# Nanobody mutations against a gamma-butyrobetaine hydroxylase-like domain

The target is a bacterial protein containing a gamma-butyrobetaine hydroxylase-like N-terminal domain.

Target sequence: MAKPSTIQLIGTELCIIWDDGSESYFPAEFLRTHSPSAQNIGEKDIFGNQYGGTGPKEFPGVTIVGWDLVGNYAIRPNFSDGHSSGLFSWEYLKGLEAKL

Starting nanobody (VHH): DVQLVESGGGLVQPGGSLRLSCAASGFTVYDYNMGWFRQAPGKEREFIGAISAGDGIKYYAISERGRFTISRDNSKNTLYLQMNSLRPEDTAVYYCAADDDRDSASTNAEAFDYWGQGTLVTVSS

Backbone model:
Amino acid sequence: MAKPSTIQLIGTELCIIWDDGSESYFPAEFLRTHSPSAQNIGEKDIFGNQYGGTGPKEFPGVTIVGWDLVGNYAIRPNFSDGHSSGLFSWEYLKGLEAKL
Amino acid sequence: DVQLVESGGGLVQPGGSLRLSCAASGFTVYDYNMGWFRQAPGKEREFIGAISAGDGIKYYAISERGRFTISRDNSKNTLYLQMNSLRPEDTAVYYCAADDDRDSASTNAEAFDYWGQGTLVTVSS
């Protein structure tokens, strides 16, 4: 079970150093695209657009401006476009790393 | 009474190092989320980094390959900020802050209830 020891911003990437010493680097745009809330219904329904069941999937230029650590299981990034509703569990982040 | 007192600021040349201290009283640093912020003239207060209550997860918002390191010393009830490879743009008043919400650590200054008076760091050639 992965657990972070250090979390930091390096440029536009969120860096997590895990307790086993491994490191993961997540570009802010990548995290925004894969935000659990962004992948679900909210943003598509808010815009009222129909693009064959897809809404915006790219967020060029977005950055992370802060975050909250929620309990001891997740991080909630605050993105520069105002999105802050995505809870990224440590397990979810490890799964996302394979998609980089 | 909860009190935070920063020390260790001063004038340093570019490329130099400083270690800031934050002596805490009225609470135990292990029990609180403890953080460092800074504010340059004319700028908004900026989150530097913090260490979470209990587990001690270190988290940083401004870091250039680990130039800044946060640590705490329970025997002295003190928080530290080690700053290396200092640059003129690091010039600011540095603040220690504490947040007693053990279940939600934050990078947002509004989450921190207790603040020190600040210590000035000047990086100048």

The site centres on target strands Ser5–Leu9 and Gly66–Val70, along with Lys3, Pro4, Gly71, Asn78 and Trp90. Numbering runs sequentially along each chain and follows no antibody scheme. Nothing here comes from an assay: all structures and effects on binding are computed.

Each mutant is made from and compared with the working design, the best nanobody so far.

## Gly56→Gln and Tyr59→Phe

In the binder's CDR2, Gly56 grazes target Ser5, and Tyr59 rests against target Ile7, Trp67 and Leu69. True or false: Gly56→Gln with Tyr59→Phe would favor binding?

Result: True, by prediction, and both mutations carry forward. Phe59 keeps the same partners, Gln56 brushes target Pro4, Ser5 and Asn72, and binder Asp55 loses its salt bridge to target Lys3. These contacts do not explain the gain.

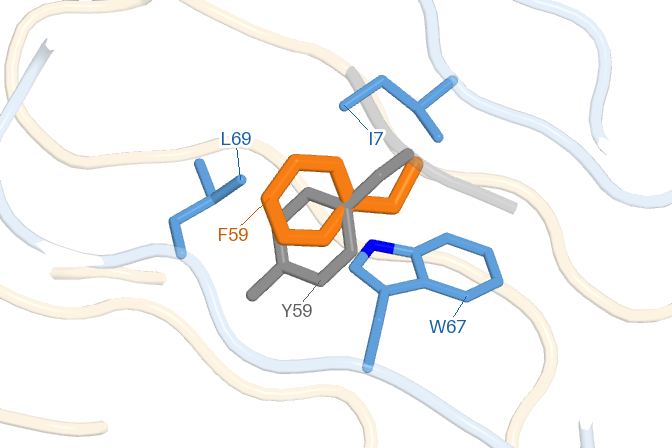
Tyr59→Phe, with the old side chain gray, the new one orange, and target Ile7, Trp67 and Leu69 blue. Only one of the repeated predictions is pictured each time, with dashes for its possible hydrogen bonds; some don't hold up in repeat predictions, and the text doesn't count them.

## Ile57→Val and Ser106→Gln

Binder Ile57 lies against target Pro4, Ile7 and Leu69, while CDR3's Ser106 hydrogen-bonds to target Asp68. Does binding drop with Ile57→Val and Ser106→Gln?

Result: Yes, predicted binding drops sharply, and no reliable complex emerges. Valine may leave a gap, or glutamine may be too long for serine's place.

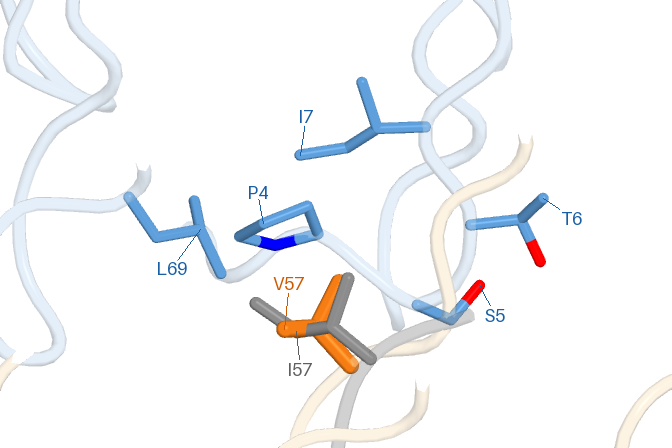
Ile57→Val beside target Pro4, Ile7 and Leu69.

## Phe59→Tyr

Binder Phe59 contacts target Ile7, Trp67 and Leu69. Does restoring the hydroxyl with Phe59→Tyr enhance affinity?

Result: Yes, predicted affinity is enhanced, and Tyr59 is kept. Its partners are unchanged, leaving the hydroxyl's advantage unexplained. The working design now differs from the start only by Gln56, which therefore earns credit for the earlier gain.

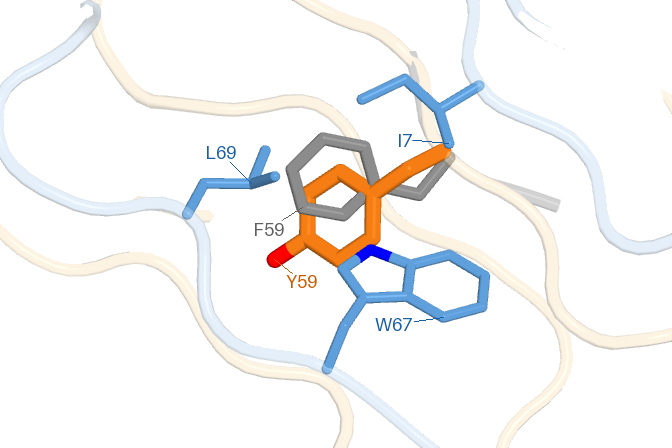
Phe59→Tyr among target Ile7, Trp67 and Leu69.

## Asp103→Ile and Ser106→Trp

In CDR3, Asp103 hydrogen-bonds backbone to backbone with target Gly71, and Ser106 bonds to target Asp68. How do Asp103→Ile and Ser106→Trp rate together?

Result: Very harmful, by prediction. The binder cannot be placed with confidence, possibly because tryptophan is too bulky for a small polar residue's position, though isoleucine may contribute.

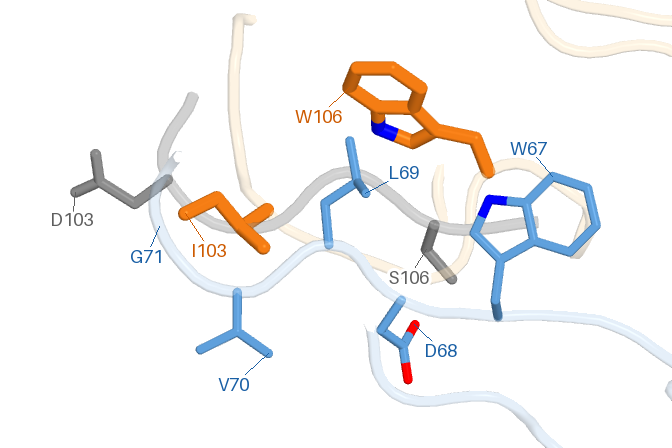
Asp103→Ile and Ser106→Trp along target Trp67 through Gly71.

## Gln56→Tyr and Ala105→Tyr

Binder Gln56 skims target Pro4, Ser5 and Asn72. CDR3's Ala105 nestles against target Leu69, their backbones hydrogen-bonded. How do Gln56→Tyr and Ala105→Tyr change binding?

Result: They severely erode predicted binding, leaving no trustworthy pose. A ring at position 105 could force the backbones apart, but neither mutation is tested alone.

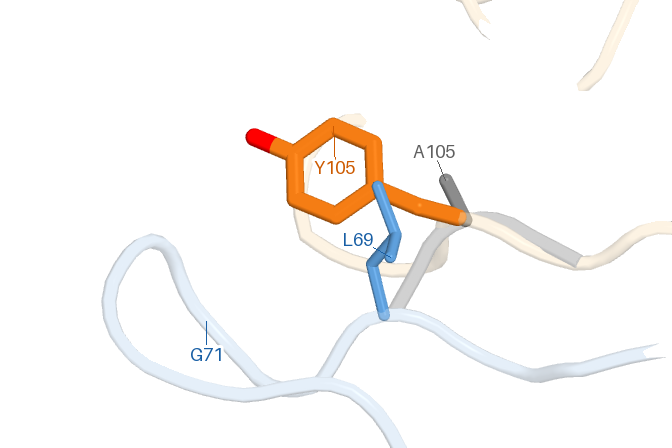
Ala105→Tyr near target Leu69 and Gly71.

## Lys58→Leu and Asp103→Ile

CDR2's Lys58 makes backbone hydrogen bonds with target Ser5 and Ile7, as binder Asp103 does with target Gly71. If we make Lys58→Leu and Asp103→Ile, do we lose affinity?

Result: Yes, predicted affinity falls steeply, although those bonds survive. In the framework, Tyr60 loses its backbone bond to target Leu9, and Arg65 releases target Glu23 and Tyr25. The binder may shift, but the local contacts offer no cause.

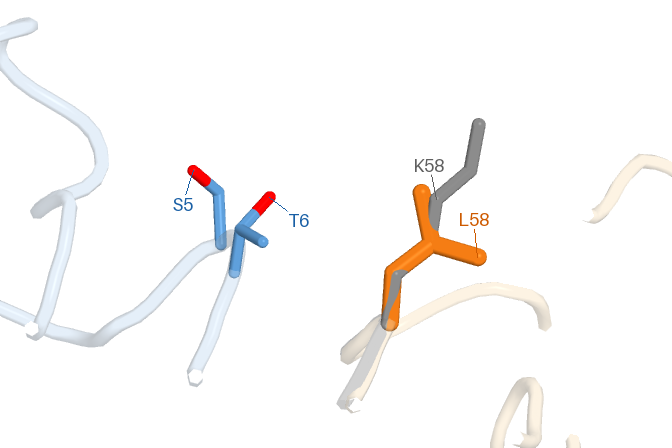
Lys58→Leu beside target Ser5 and Thr6.

## Ala105→Thr

Binder Ala105 meets target Leu69 through both packing and backbone hydrogen bonding. True or false: Ala105→Thr would favor binding?

Result: False; it is predicted to disfavor binding strongly. Thr105 retains both interactions, so the cause is not evident from contacts. Its branched, partly polar side chain may fit poorly where a methyl group sits comfortably.

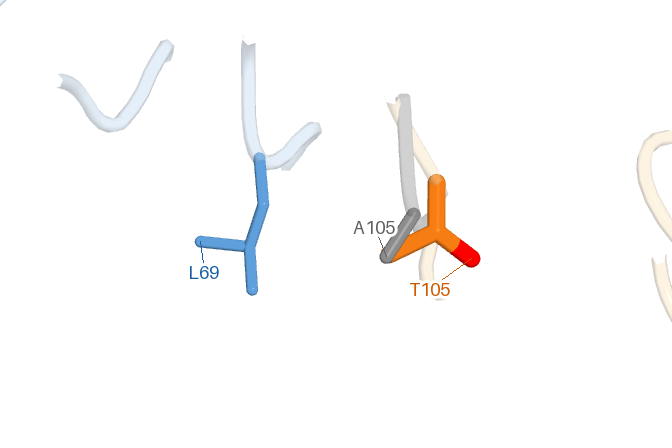
Ala105→Thr against target Leu69.

## Tyr59→Phe and Ser106→Leu

Binder Tyr59 covers target Ile7, Trp67 and Leu69, and binder Ser106 bonds to target Asp68. Does binding drop with Tyr59→Phe and Ser106→Leu?

Result: Yes, modelled binding drops greatly. Phe59 adds target Ile75 to its partners, while Leu106 gives up the Asp68 bond and leans on target Leu69. Binder Ile57 trades target Leu69 for Trp90. Both missing hydroxyls may matter, since tyrosine already outranks phenylalanine here.

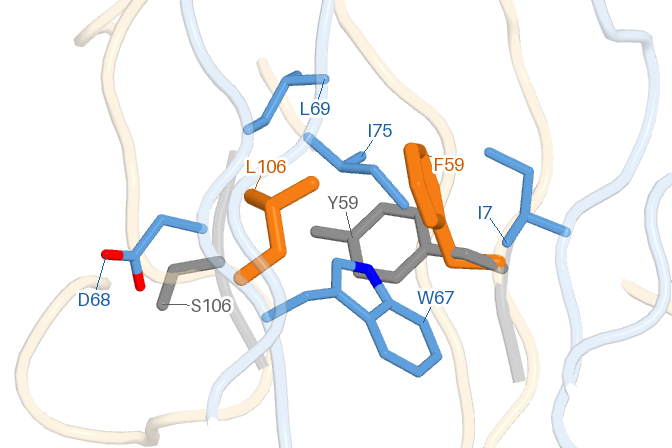
Tyr59→Phe and Ser106→Leu with target Ile7, Trp67, Asp68, Leu69 and Ile75.

## Gln56→Thr and Ile57→Tyr

Binder Gln56 lightly touches target Pro4, Ser5 and Asn72, and its neighbor Ile57 sits against target Pro4, Ile7 and Leu69. Do Gln56→Thr and Ile57→Tyr enhance affinity?

Result: No, expected affinity is much diminished, with no dependable binding arrangement. Tyrosine may overfill isoleucine's space, though threonine's share is unknown.

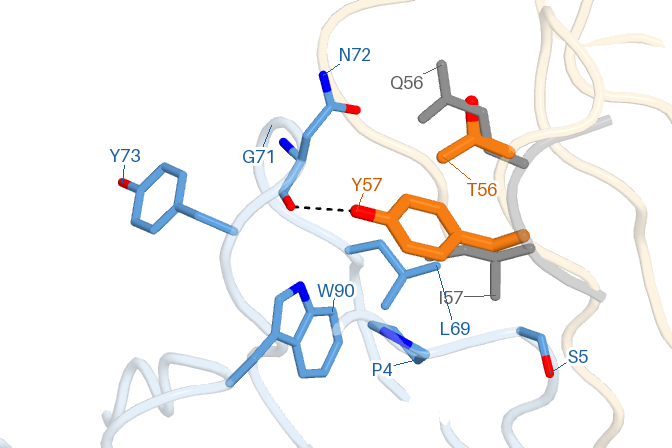
Gln56→Thr and Ile57→Tyr near target Pro4, Ser5, Leu69, Asn72 and Trp90.

## Ser52→Thr and Asn108→Arg

Neither CDR2's Ser52 nor CDR3's Asn108 touches the target consistently. How do Ser52→Thr and Asn108→Arg rate?

Result: Beneficial, by prediction, and both join the working design. Arg108 forms a salt bridge with target Asp68, and Thr52 grazes target Leu69. Framework Ser63 gains a hydrogen bond to target Gln8, while binder Arg65 releases target Glu23 and Tyr25. The new charge pair is a plausible contributor, but its effect is not isolated.

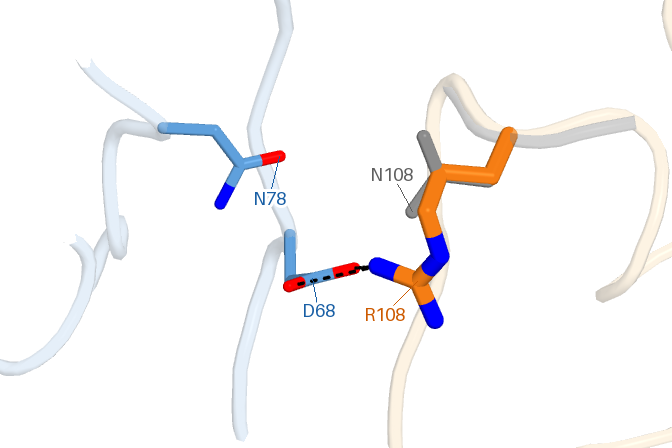
Asn108→Arg beside target Asp68 and Asn78.

## Ala105→Thr and Arg108→Lys

Binder Ala105 lies against target Leu69, and binder Arg108 pairs with target Asp68. How do Ala105→Thr and Arg108→Lys change binding?

Result: They greatly erode computed binding. Thr105 keeps alanine's contacts, but the shorter Lys108 only brushes target Asp68 and Asn78. Losing the salt bridge may hurt, although threonine, already harmful alone, could account for the decline.

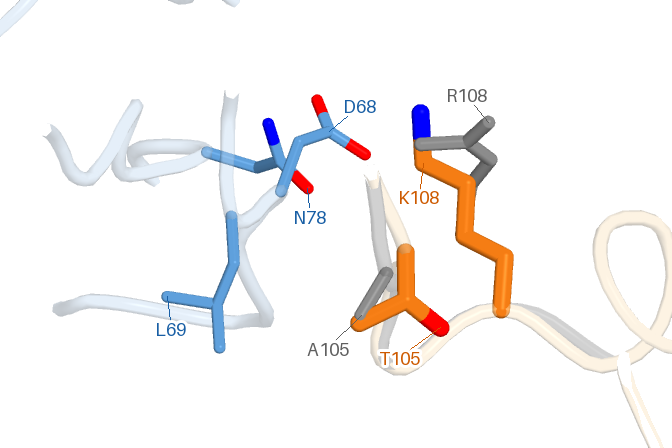
Ala105→Thr and Arg108→Lys with target Asp68, Leu69 and Asn78.

## Ile57→Trp and Lys58→Asn

Binder Ile57 contacts target Pro4, Ile7 and Leu69, while the adjacent Lys58 pairs its backbone with target Ser5 and Ile7. If we make Ile57→Trp and Lys58→Asn, do we lose affinity?

Result: Yes, predicted affinity falls a long way. Asn58 preserves the backbone bonds. Trp57 spreads across target Pro4, Ser5, Leu69, Asn72 and Trp90 but leaves Ile7, and binder Ser63 loses target Gln8. Broader contact may be a poor substitute for a close fit.

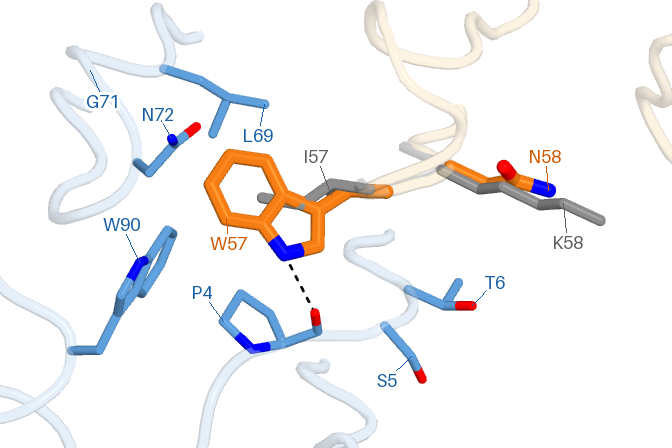
Ile57→Trp and Lys58→Asn near target Pro4, Ser5, Leu69, Asn72 and Trp90.

## Thr107→Ile

CDR3's Thr107 rests on target Gly66 and Trp67, bonding to the Trp67 backbone through its own backbone and its hydroxyl. True or false: Thr107→Ile would favor binding?

Result: False; modelled binding is far weaker. Ile107 keeps the packing but loses the hydrogen bonds, suggesting that a branched shape is not enough without the hydroxyl.

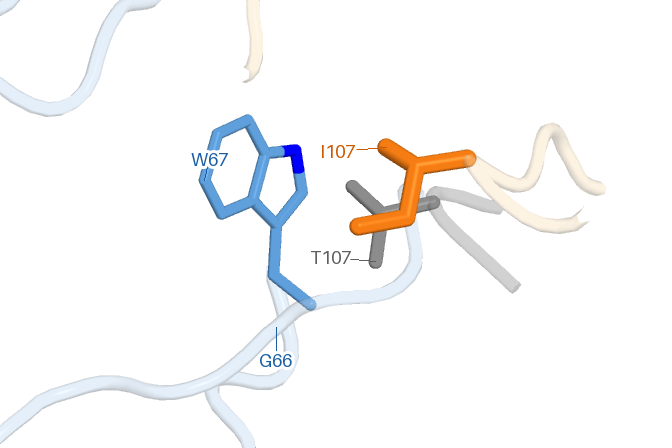
Thr107→Ile against target Gly66 and Trp67.

## Thr107→Glu

Binder Thr107 combines hydrogen bonding to target Trp67 with packing against that residue and Gly66. Does binding drop with Thr107→Glu?

Result: Yes, predicted binding drops heavily. Glu107 still hydrogen-bonds to the Trp67 backbone, but the packing and backbone pairing disappear. Binder Ile57 also loses target Leu69, and binder Tyr59 loses target Trp67. The longer, charged side chain probably unsettles the wider interface, despite some new contacts elsewhere.

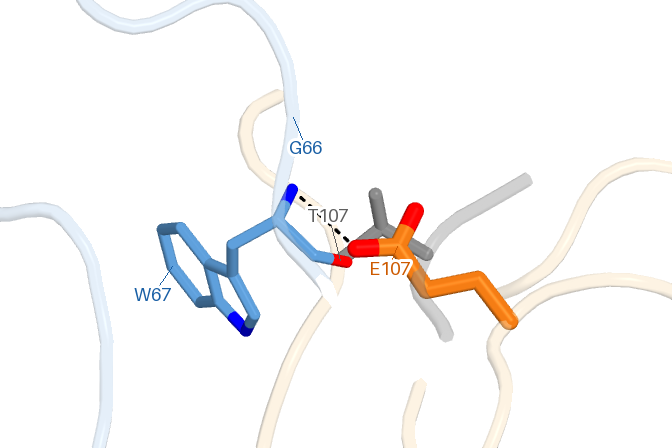
Thr107→Glu beside target Gly66 and Trp67.

## Lys58→Leu and Ser104→Tyr

Binder Lys58 bonds through its backbone to target Ser5 and Ile7, and CDR3's Ser104 skims target Leu69 and Val70. Do Lys58→Leu and Ser104→Tyr enhance affinity?

Result: No, predicted affinity is comparable, and neither is kept. Leu58 holds the backbone bonds. Tyr104 hydrogen-bonds to target Asp68 and Arg76 and lies against Asp68 and Val70. These additions may be worth little, or may offset a cost from leucine.

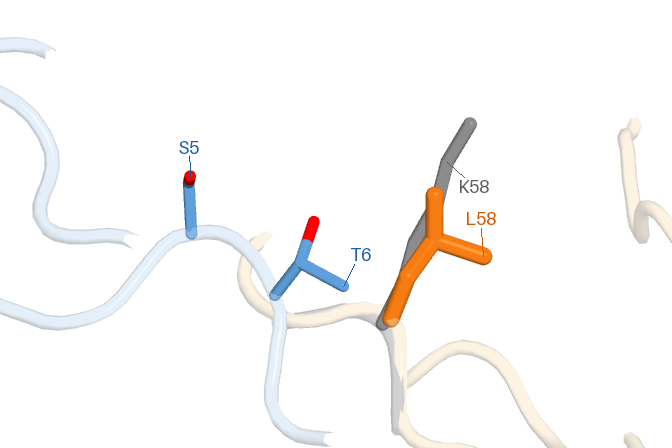
Lys58→Leu next to target Ser5 and Thr6.

## Tyr59→His and Thr107→Phe

Binder Tyr59 sits on target Ile7, Trp67 and Leu69, while binder Thr107 engages target Gly66 and Trp67. How do Tyr59→His and Thr107→Phe rate?

Result: Most likely very harmful, with no convincing complex predicted. Histidine offers a smaller, more polar ring to a hydrophobic patch, and phenylalanine replaces threonine's hydroxyl with bulk. Either could be responsible.

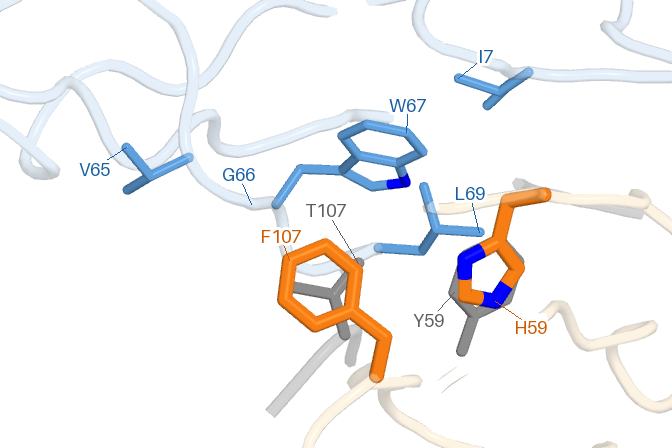
Tyr59→His and Thr107→Phe with target Ile7, Gly66, Trp67 and Leu69.

## Asp100→Arg and Asp103→Ile

In CDR3, Asp100 has no lasting target contact, and Asp103 shares a backbone bond with target Gly71. How do Asp100→Arg and Asp103→Ile change binding?

Result: They leave expected binding about as is, and the working design stands. Arg100 finds no regular partner, and Ile103 keeps the Gly71 bond, presumably because it needs only backbone atoms. Why Ile103 fares so badly alongside Leu58 remains unclear.

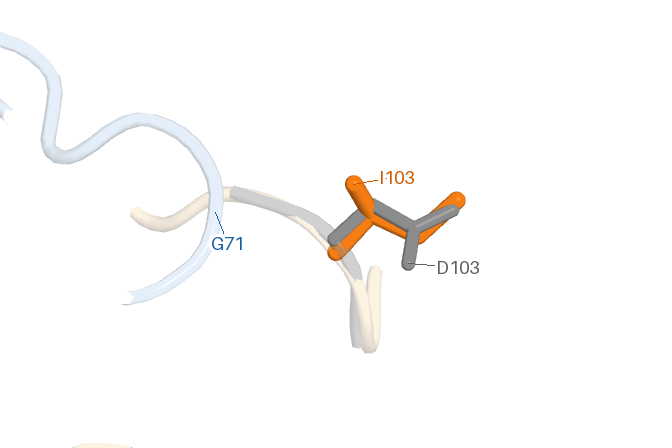
Asp103→Ile beside target Gly71.

## Thr52→Val and Tyr59→Phe

Binder Thr52 just reaches target Leu69, and binder Tyr59 contacts target Ile7, Trp67 and Leu69. If we make Thr52→Val and Tyr59→Phe, do we lose affinity?

Result: Yes, computed affinity falls sharply. Val52 grazes target Leu69 and Asn72, and Phe59 keeps tyrosine's partners. However, binder Ile57 and Ala105 both stop packing against target Leu69, and Ile57 also leaves target Ile7. The hydroxyls may help position the loops.

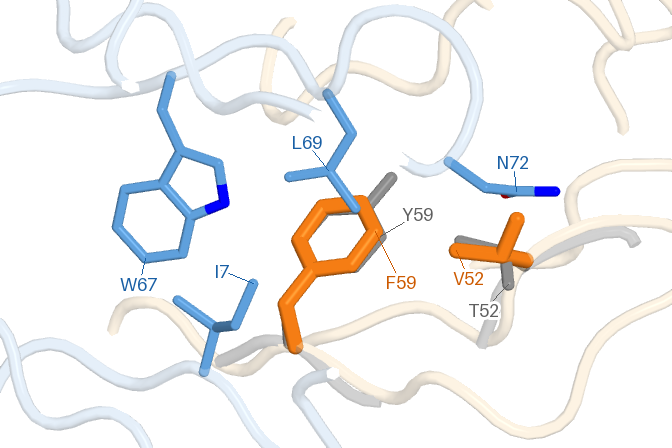
Thr52→Val and Tyr59→Phe near target Ile7, Trp67, Leu69 and Asn72.

## Gln56→Gly and Ser104→Ile

In the working design, Gln56 now rests against target Lys3, while Ser104 brushes target Leu69 and Val70. True or false: Gln56→Gly with Ser104→Ile would favor binding?

Result: False; predicted binding is essentially unaffected, and neither is kept. Gly56 skims target Ser5, and Ile104 leans on target Asp68. Binder Ile57 and Ala105 lose some packing, while binder Arg65 gains target Ile10 and Tyr25. Gains and losses may cancel.

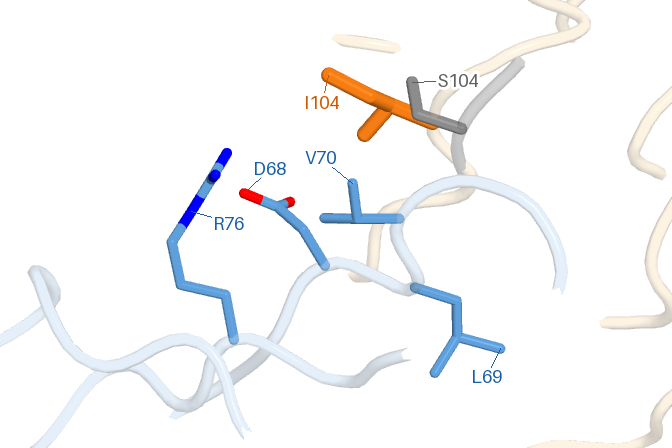
Ser104→Ile among target Asp68, Leu69, Val70 and Arg76.

## Which design ranks highest?

The best design carries Ser52→Thr, Gly56→Gln and Asn108→Arg. It is predicted to bind far better than the start, and its interface is modelled with confidence.

Final sequence: DVQLVESGGGLVQPGGSLRLSCAASGFTVYDYNMGWFRQAPGKEREFIGAITAGDQIKYYAISERGRFTISRDNSKNTLYLQMNSLRPEDTAVYYCAADDDRDSASTRAEAFDYWGQGTLVTVSS

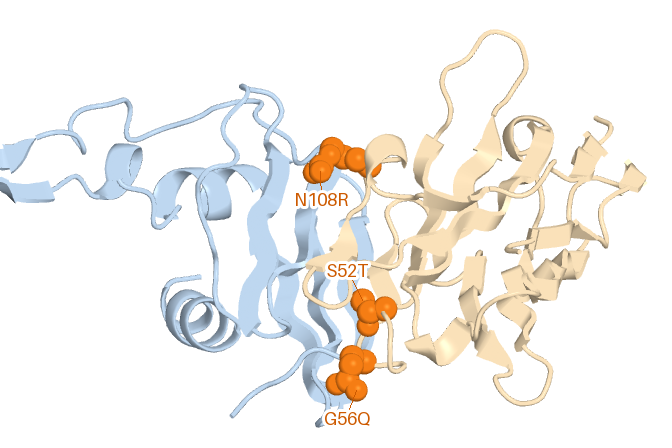
The whole final complex, with the target pale blue, the binder pale orange and the side chains that differ from the start as orange spheres.

## What does this target want from a binder?

The predictions favor backbone pairing along both target strands. Binder Lys58 and Tyr60 pair with target Ser5, Ile7 and Leu9, while binder Asp103, Ala105 and Thr107 pair with target Gly71, Leu69 and Trp67.

Over the target's hydrophobic Ile7, Trp67 and Leu69, they favor a medium aliphatic residue, isoleucine, at binder position 57 and the aromatic tyrosine at 59. Single mutations support tyrosine over phenylalanine at 59, a tiny alanine at 105, a compact, hydroxyl-bearing threonine at 107, and glutamine over glycine at 56. Target Asp68 appears well served by the binder's small polar Ser106 and long, positive Arg108, although the evidence for these, as for binder Thr52, comes from paired mutations.

The predictions argue against enlarging binder position 105 or putting hydrophobic or acidic residues at 107. Every mutant with a ring at 57 or a larger residue at 106 also fares badly. Positions 58, 100, 103 and 104 tolerate change in some combinations, without predicted gain. Across the series, a close fit appears to matter more than added contact.